# Reading mutations in a minibinder against a DUF2493 protein

The target is a DUF2493 domain-containing protein from Bacteroidales, and the sequence used may be one domain of it.

Target sequence: MTDYRVIIAGSRSFNDYALLREHCLSILQEKMKTHRVIIVSGHARGADSLGERFANEFRLPFELHPAKWRLLGKAAGMVRNAEMAKCSDALIAFWDGKSRGTGHMIKFARRNGLDISILDYTRIKAGNITIASPLPSKPVVQSLDDIKQKMSNTSFKR

The binder is a helical miniprotein of 91 residues.

Starting sequence: NAPEKMLELFEDFYEEHMKDHEEFLNYDEDKIDYIELQNKKMMEQLEDLIEENADIFSSVAAILNVSEEWMKEMADELFVQFAVEKAAEAQ

In silico complex, binder last:
Amino acid sequence: MTDYRVIIAGSRSFNDYALLREHCLSILQEKMKTHRVIIVSGHARGADSLGERFANEFRLPFELHPAKWRLLGKAAGMVRNAEMAKCSDALIAFWDGKSRGTGHMIKFARRNGLDISILDYTRIKAGNITIASPLPSKPVVQSLDDIKQKMSNTSFKR
Amino acid sequence: NAPEKMLELFEDFYEEHMKDHEEFLNYDEDKIDYIELQNKKMMEQLEDLIEENADIFSSVAAILNVSEEWMKEMADELFVQFAVEKAAEAQ
Repeated sequence: MTDYRVIIAGSRSFNDYALLREHCLSILQEKMKTHRVIIVSGHARGADSLGERFANEFRLPFELHPAKWRLLGKAAGMVRNAEMAKCSDALIAFWDGKSRGTGHMIKFARRNGLDISILDYTRIKAGNITIASPLPSKPVVQSLDDIKQKMSNTSFKR
Repeated sequence: NAPEKMLELFEDFYEEHMKDHEEFLNYDEDKIDYIELQNKKMMEQLEDLIEENADIFSSVAAILNVSEEWMKEMADELFVQFAVEKAAEAQ
């Protein structure tokens, strides 16, 4: 089976496992039949921890990407989110519409072409699920190294 | 020139916002809310930096043949990569 790496992320205050379980199953149930679904977790409180619980309940493998707070300080969460987006296929986010950490996770997921599902759990009416299409891939600069290489090429006379 | 100016902006921004990095060396779980608040403030200021220097970022987009929208969306990740390189140099 092909691997399908799914980030389950969201607000640290999110604590509704029943909602998370129902939503994740609605998205992943068919995928589990055709793929080896791997849960990718930032290992934070809230939605991350409940996503790990989901993986354990359904006997799915999971990967932990804890933020390197001691190395990266206040940038650690942002770096962790970028790392997860680069190695994953999908994001299921449980978002209060306010958390910037979750907002940045969503932004990084869009940029890296992930399948995205967002549940705004603070404004839940039936159908408050947003599925964002990934941005089109471009054969363009995607890293700081790419930009530095173009700077080198521009600086040369040939 | 514009890419060099962008990197100078990232360098200045990193030095301004990361010079107190040592206060996080003894980080524990009870300080996560504080650190996430500091990250939130930093990200808001990064967005302001990008908007205040839109001419530089638009010029970089033109050089790289990408849209301005794509460049604005990518700038956060470019700074993330810059921060990782700077942190590795400090080890």

The site on the target mixes basic residues, including R12, R45, K74, R100, K107 and R111, with hydrophobic ones such as W69, M78, V79 and I147. All structures and outcomes here are inferred by computation, not measured. Each round is compared with the reference, the best design up to that point, and its mutations are kept only if the variant ranks higher.

## Round 1: L64->V

Does L64->V compromise recognition of the target?

Result: No, predicted recognition is essentially unaffected. Leucine and valine at this helix 3 position both rest against the target's V141, I147 and K150, so the smaller hydrophobic side chain seems to suffice. The starting design remains the reference.

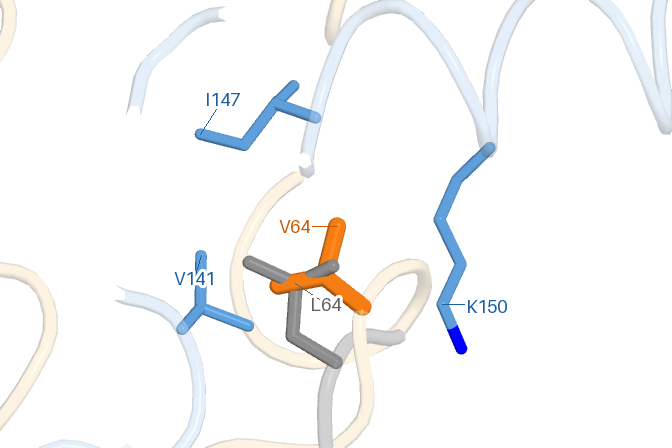
L64->V beside the target's V141, I147 and K150, with the old side chain gray, the new one orange and target residues blue. Each close-up shows one of several predicted models, with close polar atoms joined by dashes; the text counts only contacts that most of the models share.

## Round 2: I35->Y

Is I35->Y affinity-enhancing, affinity-reducing or affinity-neutral?

Result: It is predicted to be strongly affinity-enhancing. Isoleucine in helix 2 touches the target's W69 and K74, while tyrosine keeps only W69. The binder's F24 now meets W69 too, and its D33 and E36 settle against the target's R45 and A44. An aromatic ring may suit the tryptophan better and help seat the whole helix. This variant becomes the reference.

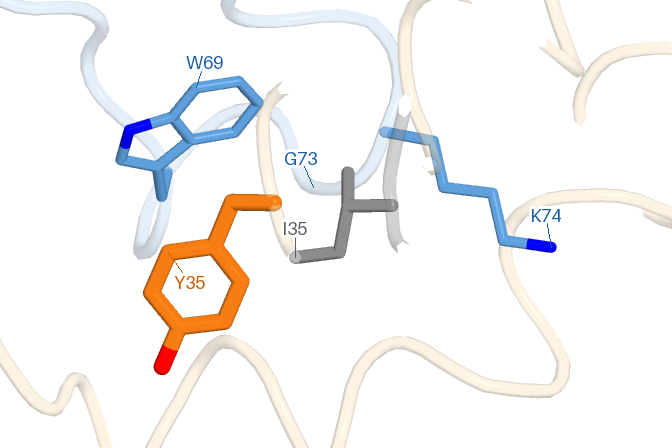
I35->Y with the target's W69, G73 and K74.

## Round 3: N39->W

How does N39->W alter the way the binder recognises the target?

Result: Predicted recognition worsens. In helix 2, N39 lies against the target's W69 and G77 and hydrogen-bonds to the backbone of K74 and M78. Tryptophan touches the target's A75 and M78 but makes neither bond, which probably accounts for the decline. N39 stays.

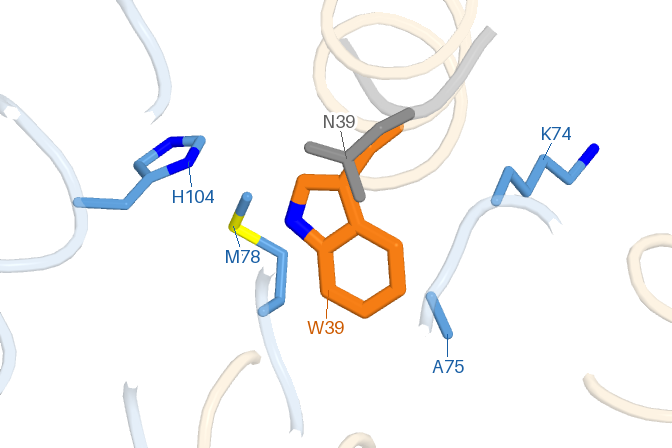
N39->W near the target's K74, A75 and M78, with the old binder overlaid on the new pose.

## Round 4: P3->L/H21->Q/L25->E/E44->D

What is the expected binding outcome of P3->L/H21->Q/L25->E/E44->D?

Result: Binding is expected to stay about the same. In helix 1, L3 reaches the target's I147 as well as M151, and Q21 gains a hydrogen bond to the backbone of target R70. Position 25 still bonds to R70 through its own backbone, and D44 in helix 2 adds a salt bridge to target R100. These additions bring no net benefit and are not kept.

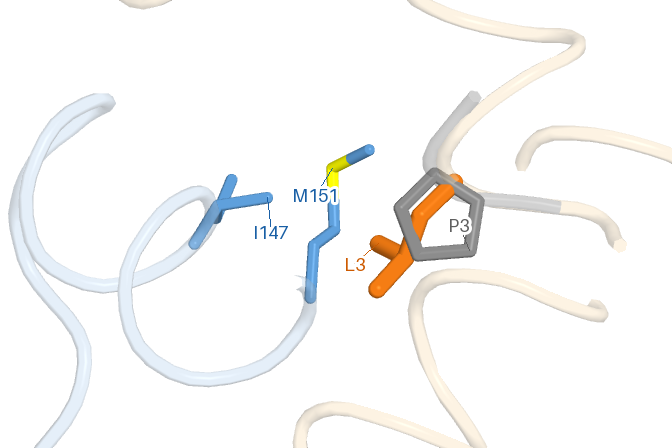
P3->L with the target's I147 and M151.

## Round 5: K40->E

Does K40->E compromise recognition of the target?

Result: No, predicted recognition improves. Lysine in helix 2 only grazes the target's R12, S99 and G101. Glutamate forms a salt bridge with R12, lies against target R100 and G101, and hydrogen-bonds to the G101 backbone. An acid plausibly suits these arginine-rich surroundings better, even though the binder's N39 loses its bond to target M78. K40->E joins the reference.

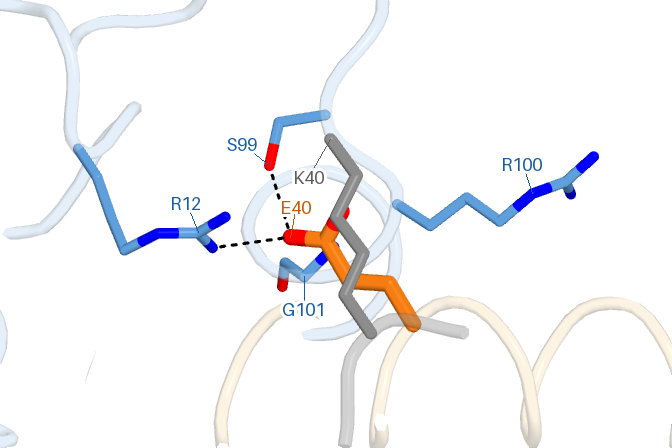
K40->E among the target's R12, S99, R100 and G101.

## Round 6: Y35->W/Q38->R/V84->M/E85->Q

Is Y35->W/Q38->R/V84->M/E85->Q affinity-enhancing, affinity-reducing or affinity-neutral?

Result: The set is predicted to be affinity-reducing. R38 in helix 2 brings a positive charge close to the target's K74, and Q85 in helix 4 trades a salt bridge with target K148 for hydrogen bonds to D145 and K148. W35 and M84 keep their target partners, W69 and V79. Charge repulsion is a plausible cause, but no mutation is isolated. The reference stands.

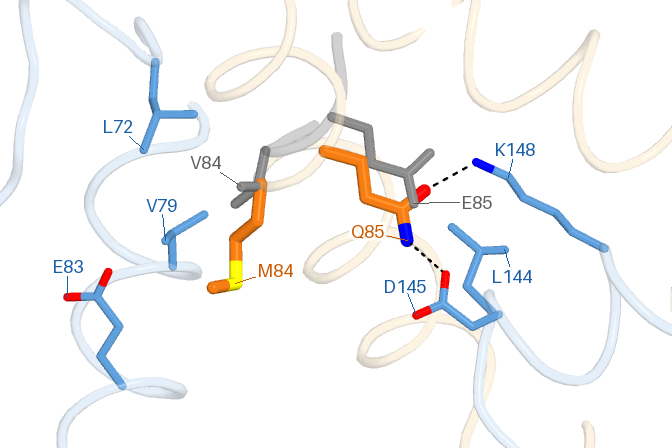
E85->Q and V84->M near the target's V79, L144, D145 and K148.

## Round 7: L37->E

How does L37->E alter the way the binder recognises the target?

Result: Modelled recognition is about the same. Leucine and glutamate at this helix 2 position both merely brush the target's R12, and the new charge forms no salt bridge here. The reference keeps leucine.

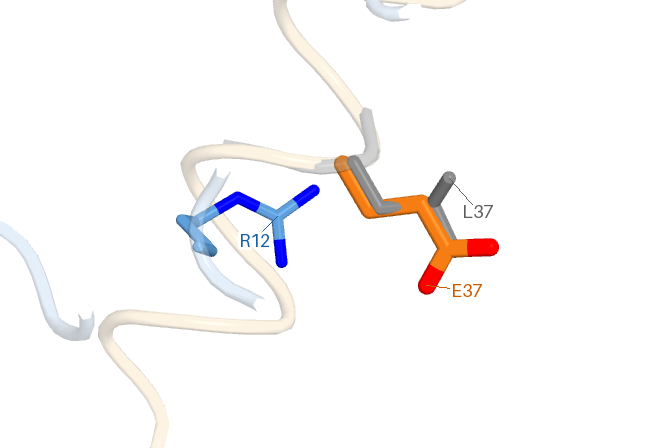
L37->E beside the target's R12.

## Round 8: E36->Y/W70->D/M74->K/D76->L

What is the expected binding outcome of E36->Y/W70->D/M74->K/D76->L?

Result: Predicted binding is greatly diminished, and the variant cannot be placed reliably on the target. In the reference, E36 in helix 2 pairs with target R80 and touches R12, A44 and W69. In helix 4, W70 meets target Q142, M74 meets R111, and D76 pairs with K107 and R111. Removing the acids or putting lysine beside R111 could be costly, but the cause cannot be assigned. The set is dropped.

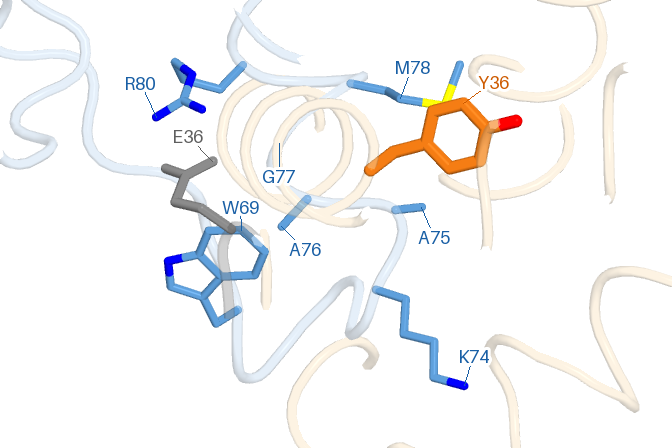
E36->Y near the target's W69, K74 and R80, with the variant overlaid on the earlier design's pose.

## Round 9: F24->I/Y27->E/D33->E/M74->F

Does F24->I/Y27->E/D33->E/M74->F compromise recognition of the target?

Result: No, computed recognition hardly changes. I24 in helix 1 keeps target W69 but loses G73 and K74, and loop residue E27 lets go of W69 and R70. E33 in helix 2 retains the salt bridge to target R12, while the binder's D30 takes over the one to R45. F74 in helix 4 touches target Q142 as well as R111. Gains and losses may cancel, and nothing is carried forward.

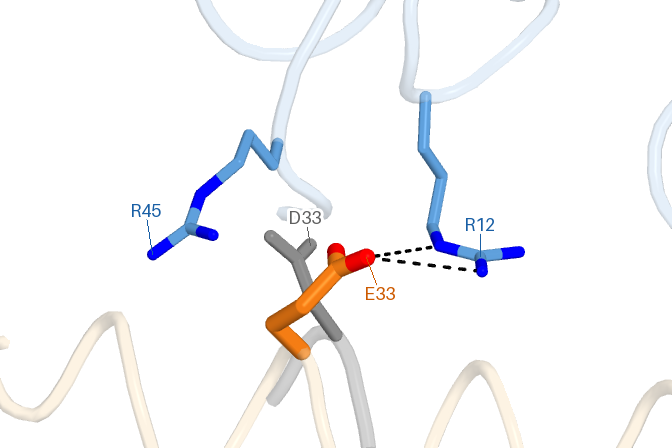
D33->E with the target's R12 and R45.

## Round 10: H17->I/I32->E/L37->E/D76->F

Is H17->I/I32->E/L37->E/D76->F affinity-enhancing, affinity-reducing or affinity-neutral?

Result: The set is predicted to be affinity-enhancing. Position 76 in helix 4 gives up salt bridges to the target's K107 and R111 and sets its new ring against M78, H104 and F108. In helix 2, E37 now pairs with target R12, which the binder's E40 releases. Binder positions 17 and 32 remain at the fringe.

Covering the hydrophobic patch is a reasonable explanation, especially as L37->E alone is neutral, but D76->F is not tested separately. All four mutations enter the reference.

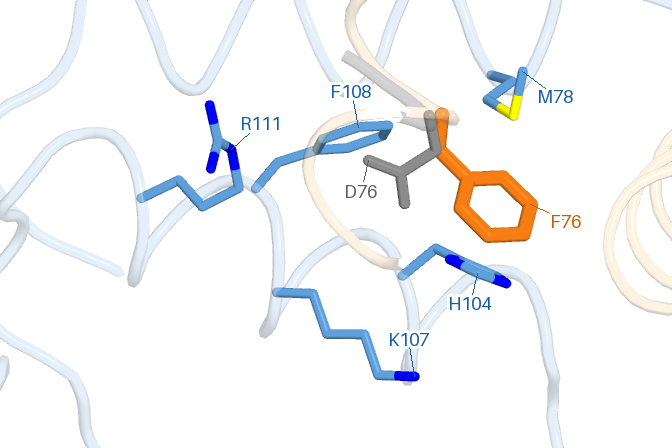
D76->F with the target's M78, H104, K107, F108 and R111.

## Round 11: E85->D

How does E85->D alter the way the binder recognises the target?

Result: Predicted recognition is effectively unchanged. The shorter acid in helix 4 loses the salt bridge to the target's K148 and only skims L144 and K148, suggesting that this ion pair contributes little. E85 stays.

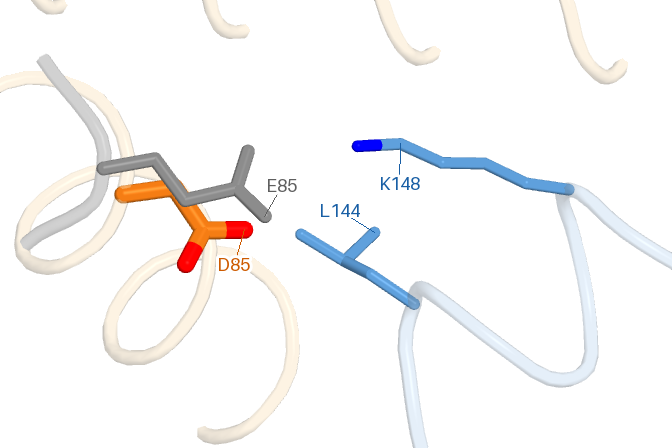
E85->D beside the target's L144 and K148.

## Round 12: E73->Y

What is the expected binding outcome of E73->Y?

Result: Binding is expected to be much the same. Glutamate in helix 4 touches the target's K107. Tyrosine also reaches R110, R111 and L135 and hydrogen-bonds to R110. However, the binder's M74 and E77 lose interactions with target R111, which may offset the gain. E73 stays.

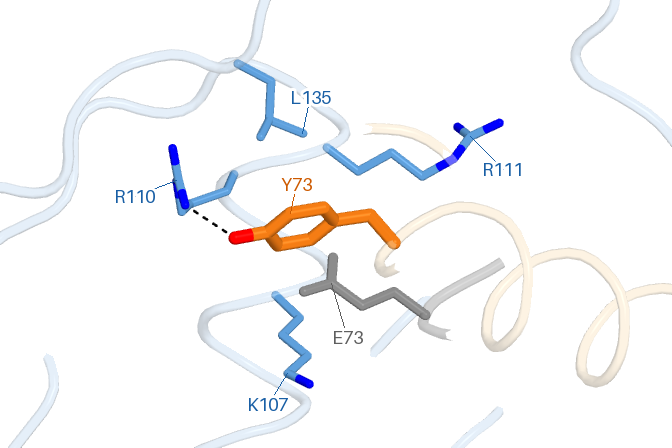
E73->Y with the target's K107, R110, R111 and L135.

## Round 13: D33->E/E37->D/E44->D/F76->L

Does D33->E/E37->D/E44->D/F76->L compromise recognition of the target?

Result: No, modelled recognition is largely unaffected. The swapped acids in helix 2 preserve their salt bridges to the target's R12, R45 and R100. L76 in helix 4 covers target M78, H104 and F108, as phenylalanine does. Chemical character seems to matter more than exact size at these positions. The reference stands.

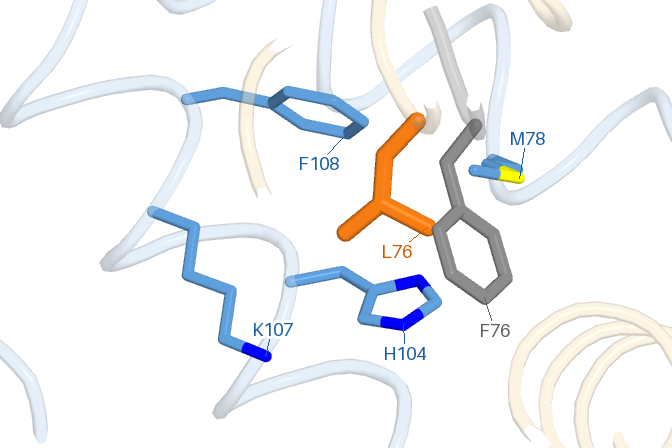
F76->L with the target's M78, H104, K107 and F108.

## Round 14: N65->V

Is N65->V affinity-enhancing, affinity-reducing or affinity-neutral?

Result: It is predicted to be affinity-neutral. Neither side chain at this loop position engages the target consistently, which is probably why the exchange matters so little. N65 stays.

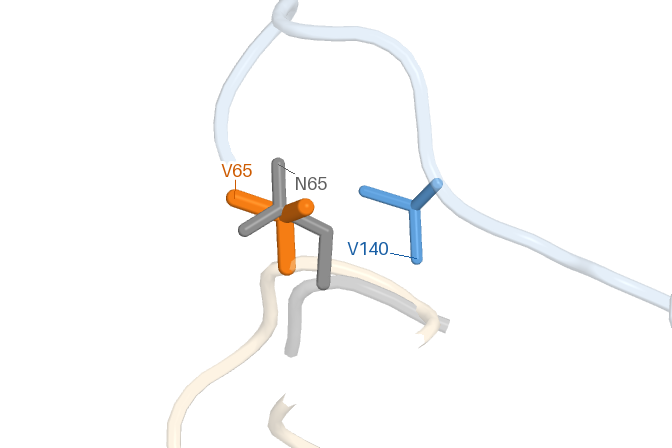
N65->V with the target's V140.

## Round 15: E77->R

How does E77->R alter the way the binder recognises the target?

Result: Computed recognition is about the same. Glutamate in helix 4 touches the target's F108, pairs with R111 and hydrogen-bonds to N112. Arginine keeps only the F108 contact. The contacts do not explain why this charge reversal is tolerated. E77 stays.

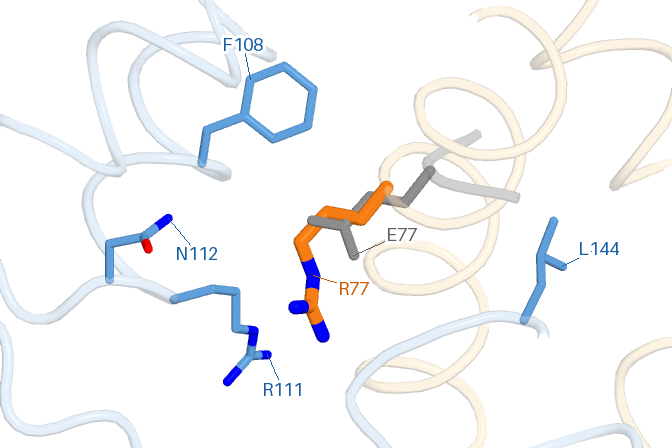
E77->R near the target's F108, R111 and N112.

## Round 16: I17->L

What is the expected binding outcome of I17->L?

Result: Predicted binding is essentially unchanged. Isoleucine in helix 1 grazes the target's K74 and A75, and leucine grazes just K74. A conservative swap at the rim presumably has little to disturb. I17 stays.

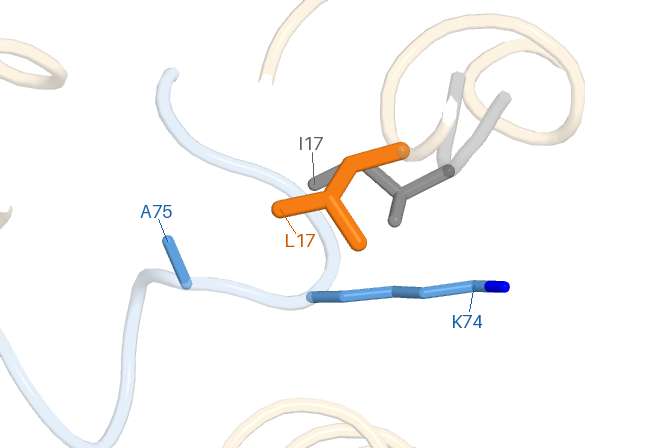
I17->L beside the target's K74 and A75.

## Round 17: L25->E/E32->M/N39->W/E77->Y

Does L25->E/E32->M/N39->W/E77->Y compromise recognition of the target?

Result: Yes, predicted recognition is compromised. W39 in helix 2 spreads across the target's W69, G77, M78, N81 and G101 but forfeits the backbone hydrogen bonds to K74 and M78. Y77 in helix 4 loses the salt bridge to target R111 and the hydrogen bond to N112. M32 leans on target W69, and E25 keeps its backbone bond to R70. Given round 3, N39->W is the likeliest cause, though the others may contribute. The set is dropped.

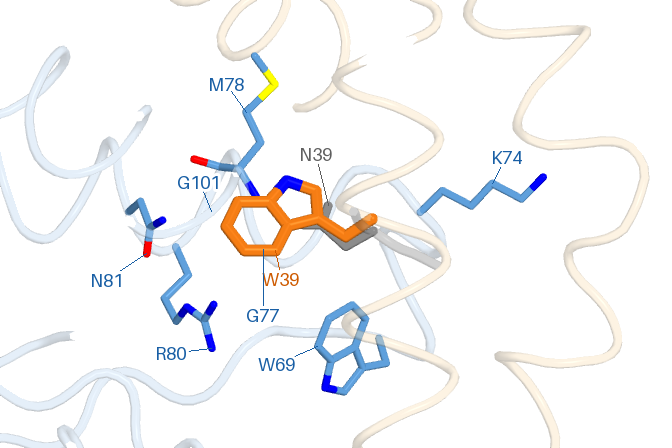
N39->W among the target's W69, K74, G77, M78, N81 and G101.

## Round 18: Y27->K

Is Y27->K affinity-enhancing, affinity-reducing or affinity-neutral?

Result: It is predicted to be affinity-neutral. The loop tyrosine rests on the target's W69 and R70, whereas lysine finds no lasting partner. The binder's H21 and L25 now lie against R70, perhaps compensating. Y27 stays.

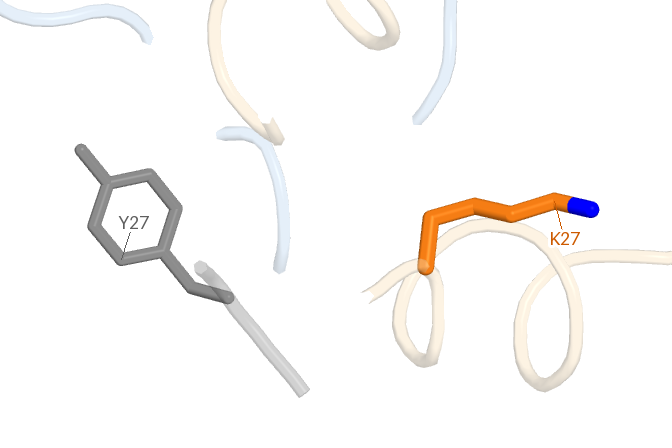
Y27->K with the old binder overlaid on the new pose and no target residue near enough to draw.

## The best design

The best design overall is the variant from round 10, which ranks far above the start and has a confidently predicted interface. It carries H17->I/I32->E/I35->Y/L37->E/K40->E/D76->F.

Final sequence: NAPEKMLELFEDFYEEIMKDHEEFLNYDEDKEDYYEEQNEKMMEQLEDLIEENADIFSSVAAILNVSEEWMKEMAFELFVQFAVEKAAEAQ

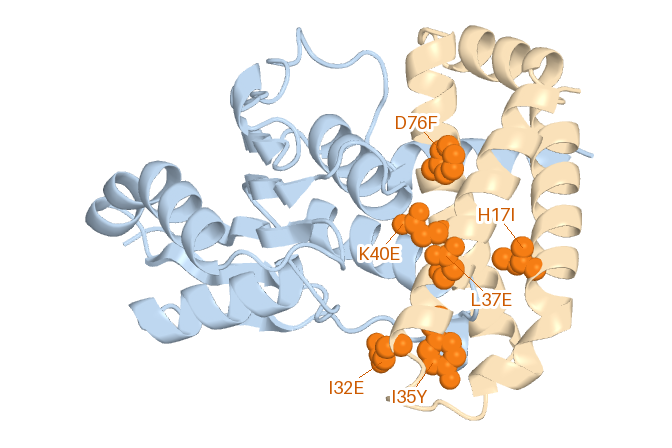
The final complex, with the target pale blue, the binder pale orange and side chains that differ from the start as orange spheres.

## What does this target want from a binder?

The clearest predicted preferences lie in the binder's helix 2. Single mutations favor tyrosine at 35 against target W69, asparagine at 39 for hydrogen bonds to the target backbone, and glutamate at 40 beside target R100 and G101. Acids at binder positions 33, 36, 37, 44 and 47 complement the target's R12, R45, R80 and R100, and either acid appears acceptable at 33, 37 and 44.

In helix 4, the predictions appear to favor a hydrophobic residue at 76, phenylalanine or leucine, over the target's M78, H104 and F108, although that evidence comes from combined mutations. The binder's M42, M43, L78 and V80 supply further hydrophobic contact but are never varied. Binder positions 17, 27, 64, 65, 73, 77 and 85 each tolerate the single substitution tried.

The predictions argue against tryptophan at binder position 39 and lysine at 40. Less certainly, they disfavor a positive charge at 38 next to target K74, and removing the acid at 36 while also placing charges at the hydrophobic positions 70 and 74. Across the site, they favor matching the local chemistry over simply touching more of the target.